# Fitting a minibinder to the strands and loops of a DUF2187 protein

A binder that lies across β-strands and loops has to meet two chemical demands at once: covering exposed hydrophobic side chains, and offering partners to the polar groups it takes away from water. That was the problem facing a 78-residue helical minibinder against a DUF2187 domain-containing protein from Erysipelotrichaceae. All structures and outcomes here came from computation, and none was measured.

Target sequence: MAKQFNVGDTVYFISSSVFVRKATVIRAASGFVTIKFDTNNGNDGPSGIRVRESKVYHTEKEANDVVQINKSRQQNSRKL

Starting binder: SNLTLETLRRIRRMAAAAYKKGNGRRPARLSTFLFYLSEIDPDLAEKFLDVFVRNGGKYLDEPFSEESFERLARRVLN

Modelled complex:
């Protein structure tokens, strides 16, 4: 099954290569999703961030697995 | 992307105006700024979020002072 994201989906976004943040999809189109963290503060205006689909994952475990890969890459790229 | 500091300032002003709707004067929120910026340049918006998080930022819905914005914007554009 191809990965698909729908409005209302809970997803996990990785920031700074190692920080997993839970978010909700508020729009999905054309290889991008718009996600919203920590959610709403009412009607004060739009909020969220449009990111590439490749930056979000359907489960926390999947995101954590990617974080472990990223940590391994950071060790290899820290040569001075 | 060819975004300039002045363009980022304009986007922040849009975010402040949206935040003020119905409630008077309020500072821009980072979450609204990122919403608008990511429509134009999603990679730059992600970099902005990354710098915010690396500097200890946790809550995207809190007011985003002009001083904090200017510091982060200059760092992101360098």
């Amino acid at each position: 099954m191809a990965k698909q994201f729908n409005v209302g989906d809970t997803v996990y976004f990785i920031s700074s290569s190692v920080f997993v943040r839970k978010a909700t999809v508020i729009r999905a189109a054309s290889g991008f999703v718009t996600i919203k963290f920590d959610t709403n503060n009412g009607n004060d205006g739009p909020s969220g961030i449009r990111v590439r689909e490749s930056k979000v994952y359907h489960t926390e475990k999947e995101a954590n697995d990617v974080v472990q890969i990223n940590k391994s890459r950071q060790q290899n790229s820290r040569k001075l | 992307s060819n975004l300039t500091l002045e363009t980022l300032r304009r986007i922040r002003r849009m975010a402040a105006a949206a935040y003020k709707k119905g409630n008077g004067r309020r500072p821009a929120r980072l979450s609204t700024f990122l919403f608008y910026l990511s429509e134009i340049d999603p990679d730059l918006a992600e970099k902005f979020l990354d710098v915010f998080v690396r500097n200890g930022g946790k809550y995207l819905d809190e007011p985003f002072s002009e001083e904090s914005f200017e510091r982060l914007a200059r760092r992101v554009l360098n």

Each trial mutated the parent, meaning the best binder up to that point, and was compared with it.

## Trial 1: Val53Glu

Val53Glu was predicted to strengthen binding and became the parent. In the binder's third helix, valine had only rested against target Phe19. Glutamate kept that contact, hydrogen-bonded to target Ser15 and Ser16, and formed a salt bridge with target Arg21. A carboxylate probably suited this spot because hydroxyls and a positive charge surrounded it.

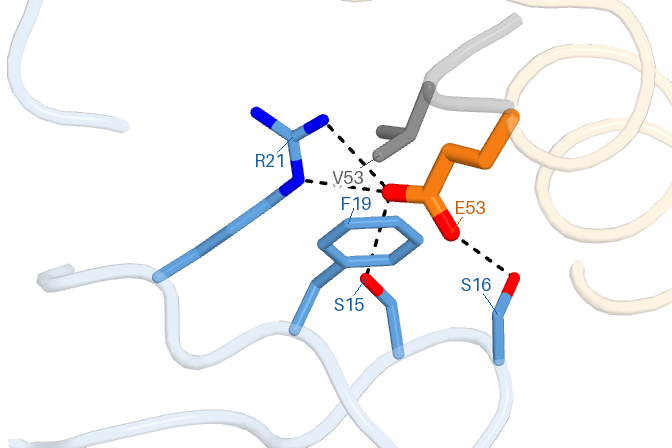
Val53Glu near target Ser15, Ser16, Phe19 and Arg21, with the old side chain gray, the new one orange and target residues blue. Throughout, dashed lines are the polar contacts of just the one model drawn; a bond that most other predictions lack is treated as absent in the text.

## Trial 2: Ala18Leu + Phe35Gln + Pro42Asp + Glu53Gln

Predicted binding was sharply reduced, and no reliable complex emerged. In the parent, Ala18 had grazed the target's Asp44–Pro46 loop, Phe35 had lain against target Thr34 and Pro46–Gly48, and Pro42 had touched target Phe32. Replacing two nonpolar contacts and Glu53's charge together may have been too much, but no single mutation could be blamed.

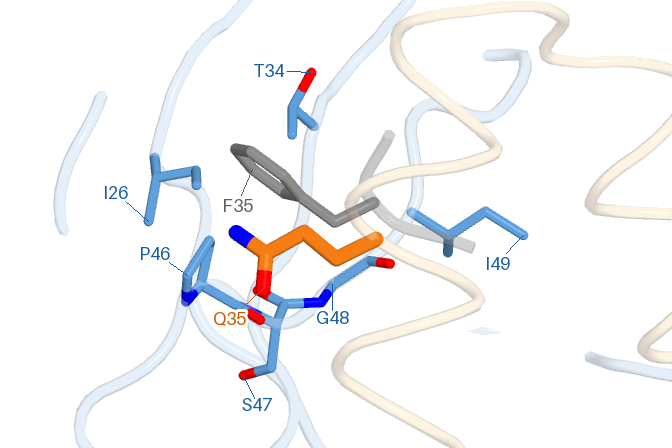
Phe35Gln, laid onto the parent's pose, near target Ile26, Thr34 and Pro46–Ile49.

## Trial 3: Ser31Glu + Asp61Met

This pair ranked lower and was dropped. Glu31, in the second helix, still touched target Ser47 but lost serine's backbone hydrogen bond with target Gly48. Met61, in a loop, touched target Thr39 as aspartate had, while nearby binder Lys58 and Leu60 lost contact with target Arg21. Either mutation might have disturbed the fit.

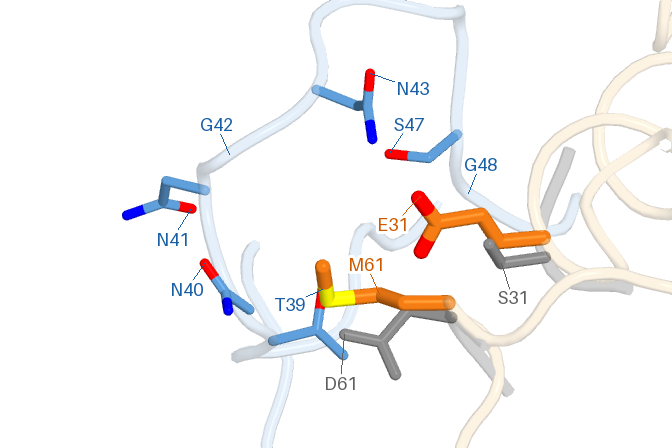
Ser31Glu + Asp61Met near target Thr39–Asn43, Ser47 and Gly48.

## Trial 4: Glu46Tyr + Asp50Asn

These third-helix mutations were computed to be favorable, and both were carried forward. Glu46 had touched target Val51 and formed a salt bridge with target Lys55. Tyrosine instead lay against target Phe13, Ser15 and Lys55 and hydrogen-bonded to the backbone of target Ile14. Asn50 kept aspartate's hydrogen bond to target Ser16 and added one to its backbone. Aromatic packing and backbone bonds plausibly outweighed the lost ion pair, though the credit could not be divided.

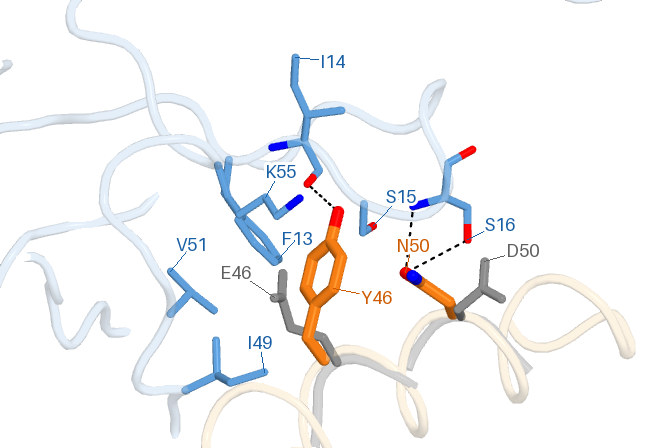
Glu46Tyr + Asp50Asn near target Phe13–Ser16, Val51 and Lys55.

## Trial 5: Tyr36Ile + Asp43His + Glu53Pro + Lys58Ala

The variant ranked far lower, with no trustworthy pose. Tyr36 had covered target Pro46, Asp43 had paired with target Arg52, and both Glu53 and the Lys58 backbone had engaged target Arg21. Removing the salt-bridging carboxylates and putting proline inside a helix were likely liabilities, although neither was isolated.

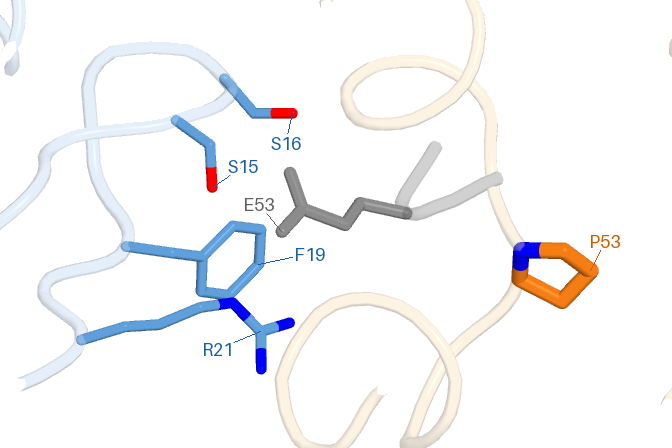
Glu53Pro, laid onto the parent's pose, near target Ser15, Ser16, Phe19 and Arg21.

## Trial 6: Glu39Phe + Glu53Gln

Together these were predicted to impair binding severely. Phe39, in the second helix, traded a salt bridge with target Arg27 for packing against target Thr34 and Arg50. Gln53 kept the hydrogen bonds to target Ser15 and Ser16 but lost the salt bridge with target Arg21. Binder Ser31 also lost its backbone bond to target Gly48. The result suggested that at least one of the two charges mattered.

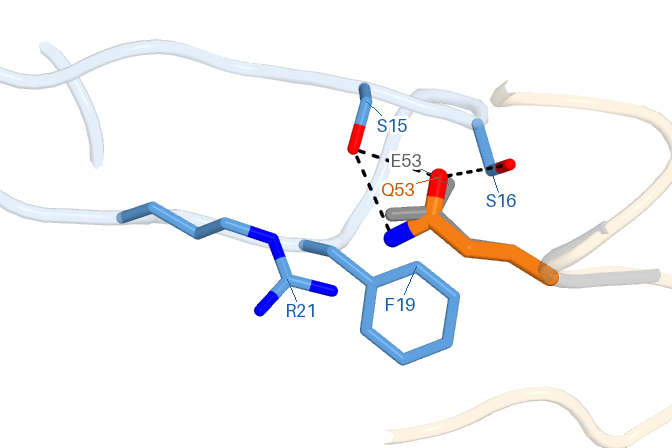
Glu53Gln near target Ser15, Ser16, Phe19 and Arg21.

## Trial 7: Leu49Glu

Leu49Glu was computed to be unfavorable. Leucine had nestled against target Phe13 and Ser15 from the third helix. Glutamate kept those contacts and added hydrogen bonds to target Ser15 and the Ser16 backbone, but binder Tyr46 lost its bond to target Ile14 and binder Glu53 its bond to target Ser16. Placing a polar group beside an aromatic ring probably cost more than the new bonds repaid.

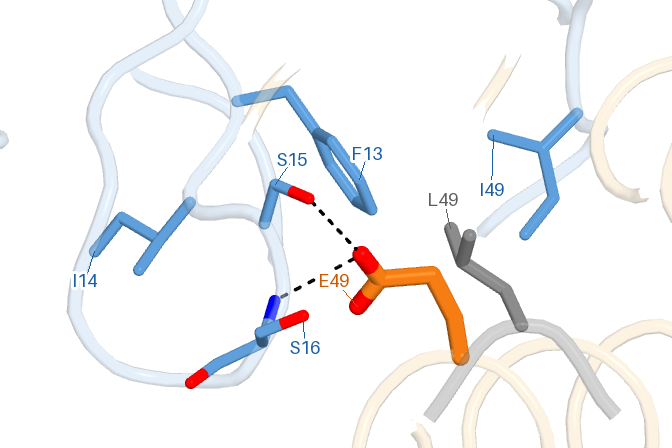
Leu49Glu near target Phe13–Ser16 and Ile49.

## Trial 8: Pro42Gln

Predicted binding was reduced by Pro42Gln. At the start of the third helix, proline had touched target Phe32 and Arg50, whereas glutamine reached only Phe32. The rigid ring may have both filled this spot and helped start the helix.

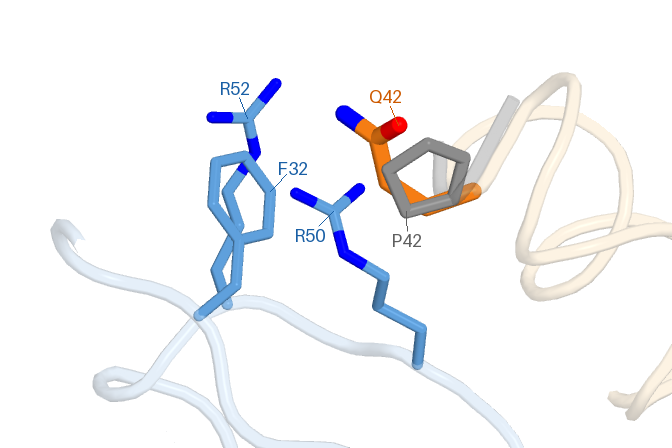
Pro42Gln near target Phe32, Arg50 and Arg52.

## Trial 9: Phe35Lys + Leu60Glu

This combination was predicted to weaken binding. Of phenylalanine's broad footprint in the second helix, Lys35 retained only a touch on target Gly48. The backbone bond to that glycine vanished, as did binder Ser31's contacts with target Ser47 and Gly48. Glu60, in a loop, stayed against target Phe37 and gained a salt bridge with target Arg21 and a hydrogen bond to target Thr39. Losing the ring seemed the likelier cause, but was not tested alone.

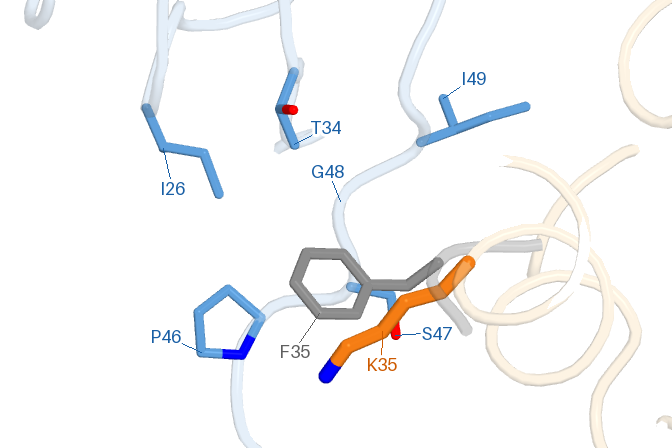
Phe35Lys near target Ile26, Thr34 and Pro46–Ile49.

## Trial 10: Lys21Asn

Predicted binding was essentially unchanged, so the parent stayed. Lys21, in a binder loop, had made no lasting contact, and asparagine only brushed target Asn43 and Asp44, as might be expected of a peripheral position.

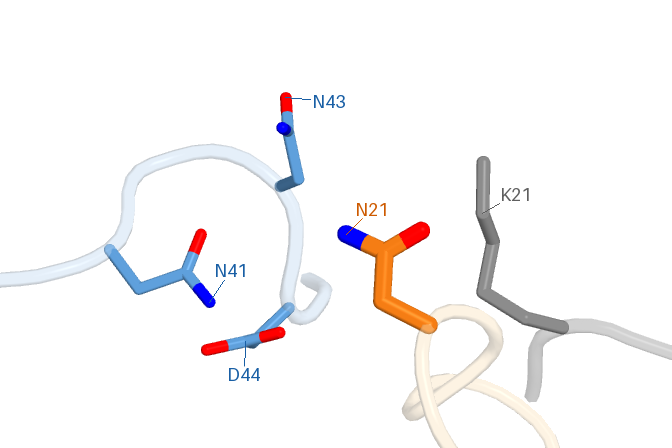
Lys21Asn near target Asn41, Asn43 and Asp44.

## Trial 11: Ala45Met

Ala45Met ranked lower. Both side chains touched target Ile49 from the third helix, so the extra bulk found no new partner. Meanwhile binder Ser31 lost its contacts with target Ser47 and Gly48, suggesting that methionine had nudged the binder out of position.

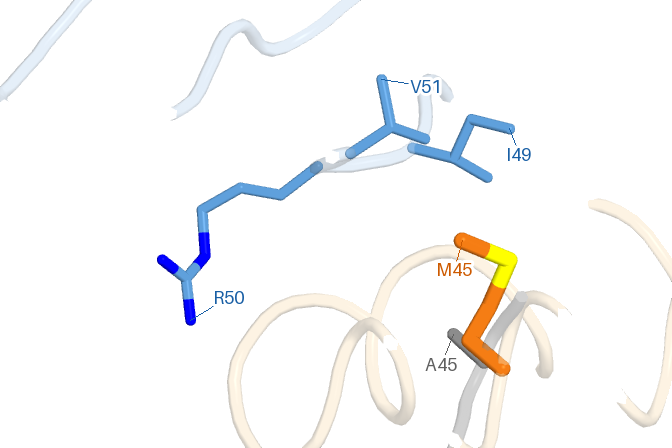
Ala45Met near target Ile49, Arg50 and Val51.

## Trial 12: Thr32Asn

Thr32Asn ranked about level with the parent and was not kept. Asparagine preserved this second-helix position's hydrogen bond to the backbone of target Pro46 but lost the packing against it. Binder Ser31 let go of target Ser47, while binder Glu39 gained a backbone bond to target Arg50, so the changes may have roughly cancelled.

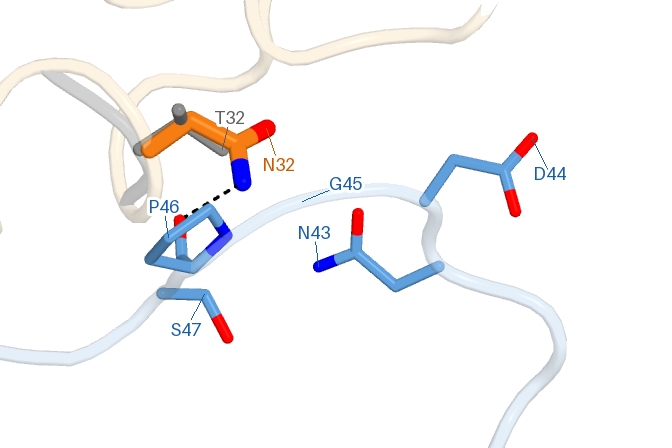
Thr32Asn near target Asn43–Ser47.

## Trial 13: Leu49Gln

Leu49Gln was computed to be strongly unfavorable. Glutamine still touched target Phe13 but lost target Ser15 and made no hydrogen bond of its own. With both charged and neutral polar replacements ranking lower, the position appeared to need a hydrophobic side chain. The small change in contacts did not fully explain the size of the drop.

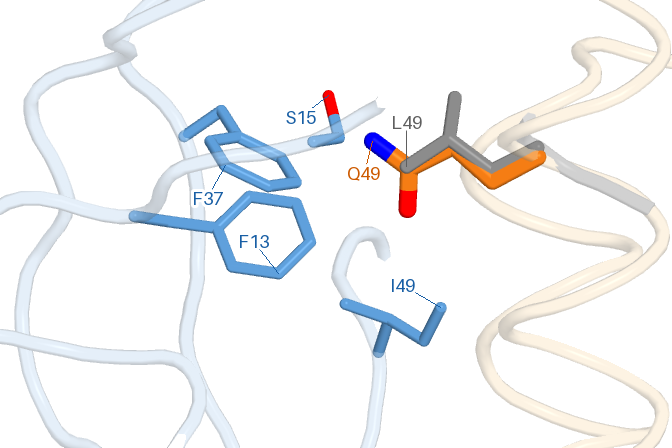
Leu49Gln near target Phe13, Ser15, Phe37 and Ile49.

## Trial 14: Tyr19Arg + Arg25Lys + Arg54Ser + Asp61Asn

Predicted binding was improved, and all four mutations entered the parent. In the binder's loops, Arg19 turned tyrosine's packing against target Asp44 into a salt bridge, and Asn61 exchanged a touch on target Thr39 for hydrogen bonds to target Asp38 and Ser47. Positions 25 and 54 made no steady contact before or after. Binder Arg29 also gained bonds to the backbone of target Asp44 and Gly45. A better charge match to this acidic loop was a plausible explanation, though no mutation was isolated.

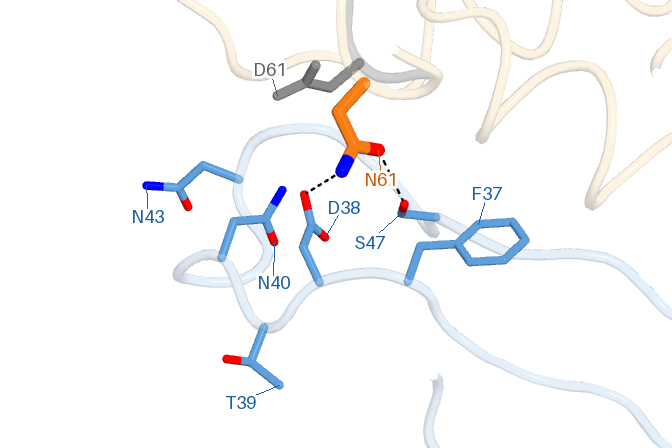
Asp61Asn near target Phe37–Asn40, Asn43 and Ser47.

## Trial 15: Thr32Ser + Phe35Val + Asn50Leu + Glu53Gln

This set was predicted to weaken binding greatly, and the binder found no convincing placement. It trimmed Thr32 and Phe35, which had both lain against target Pro46, removed the Asn50 amide that bonded to target Ser16, and neutralized Glu53 opposite target Arg21. Every variant carrying Glu53Gln had ranked far lower, but always alongside other mutations.

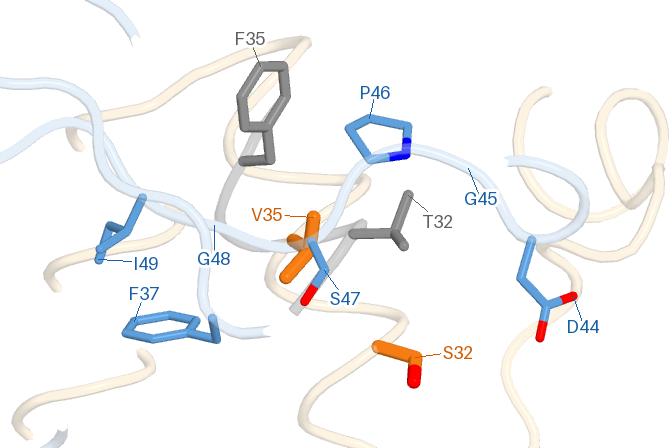
Phe35Val + Thr32Ser, laid onto the parent's pose, near target Phe37 and Asp44–Ile49.

## Trial 16: Asn50Val

Asn50Val was predicted to impair binding. Valine merely touched target Ser16, where asparagine had hydrogen-bonded to both side chain and backbone. Binder Lys20 also lost a backbone bond with target Asn43. Position 50 apparently needed a polar partner for the serine.

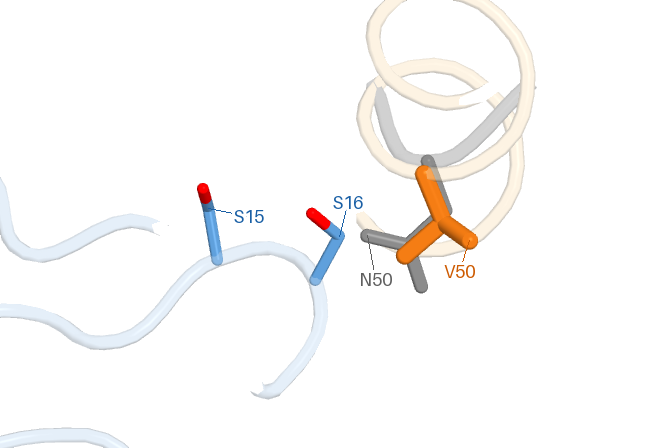
Asn50Val near target Ser15 and Ser16.

## What this target wants from a binder

The best design came from trial 14 and ranked far higher than the start, with a confidently predicted interface. It carried Tyr19Arg + Arg25Lys + Glu46Tyr + Asp50Asn + Glu53Glu's parent mutation Val53Glu + Arg54Ser + Asp61Asn.

Final binder: SNLTLETLRRIRRMAAAARKKGNGKRPARLSTFLFYLSEIDPDLAYKFLNVFESNGGKYLNEPFSEESFERLARRVLN

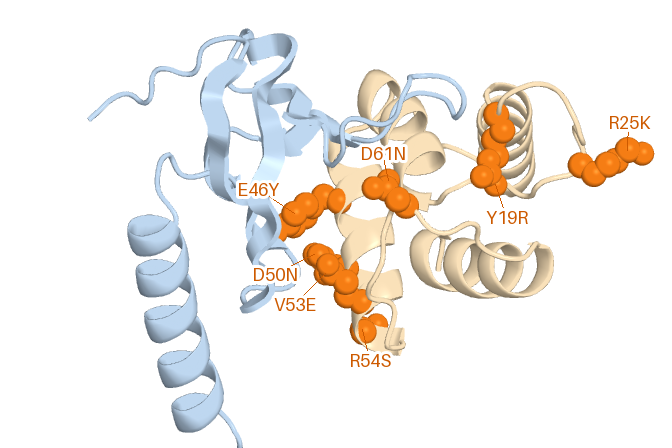
The final complex, with the target pale blue, the binder pale orange and side chains that differ from the start as orange spheres.

The single mutations gave the clearest guidance. The predictions favored glutamate at binder position 53 for target Ser15, Ser16 and Arg21, hydrophobic Leu49 against target Phe13, and hydrogen-bonding Asn50 beside target Ser16. They also favored compact Pro42 against target Phe32 and small Ala45 against target Ile49.

Combined mutations, less conclusively, favored aromatic binder residues: Phe35 over target Pro46 and Gly48, and Tyr46 by target Phe13. They also supported binder Ser31 beside target Gly48, Glu39 opposite target Arg27, and Arg19 and Asn61 facing the target's acidic loop.

The predictions argued against polar residues at binder position 49, bulk at 45, a nonpolar side chain at 50, and probably any loss of the ring at 35 or the charge at 53. Extra hydrogen bonds were no guarantee of a higher rank when they came at the expense of hydrophobic packing.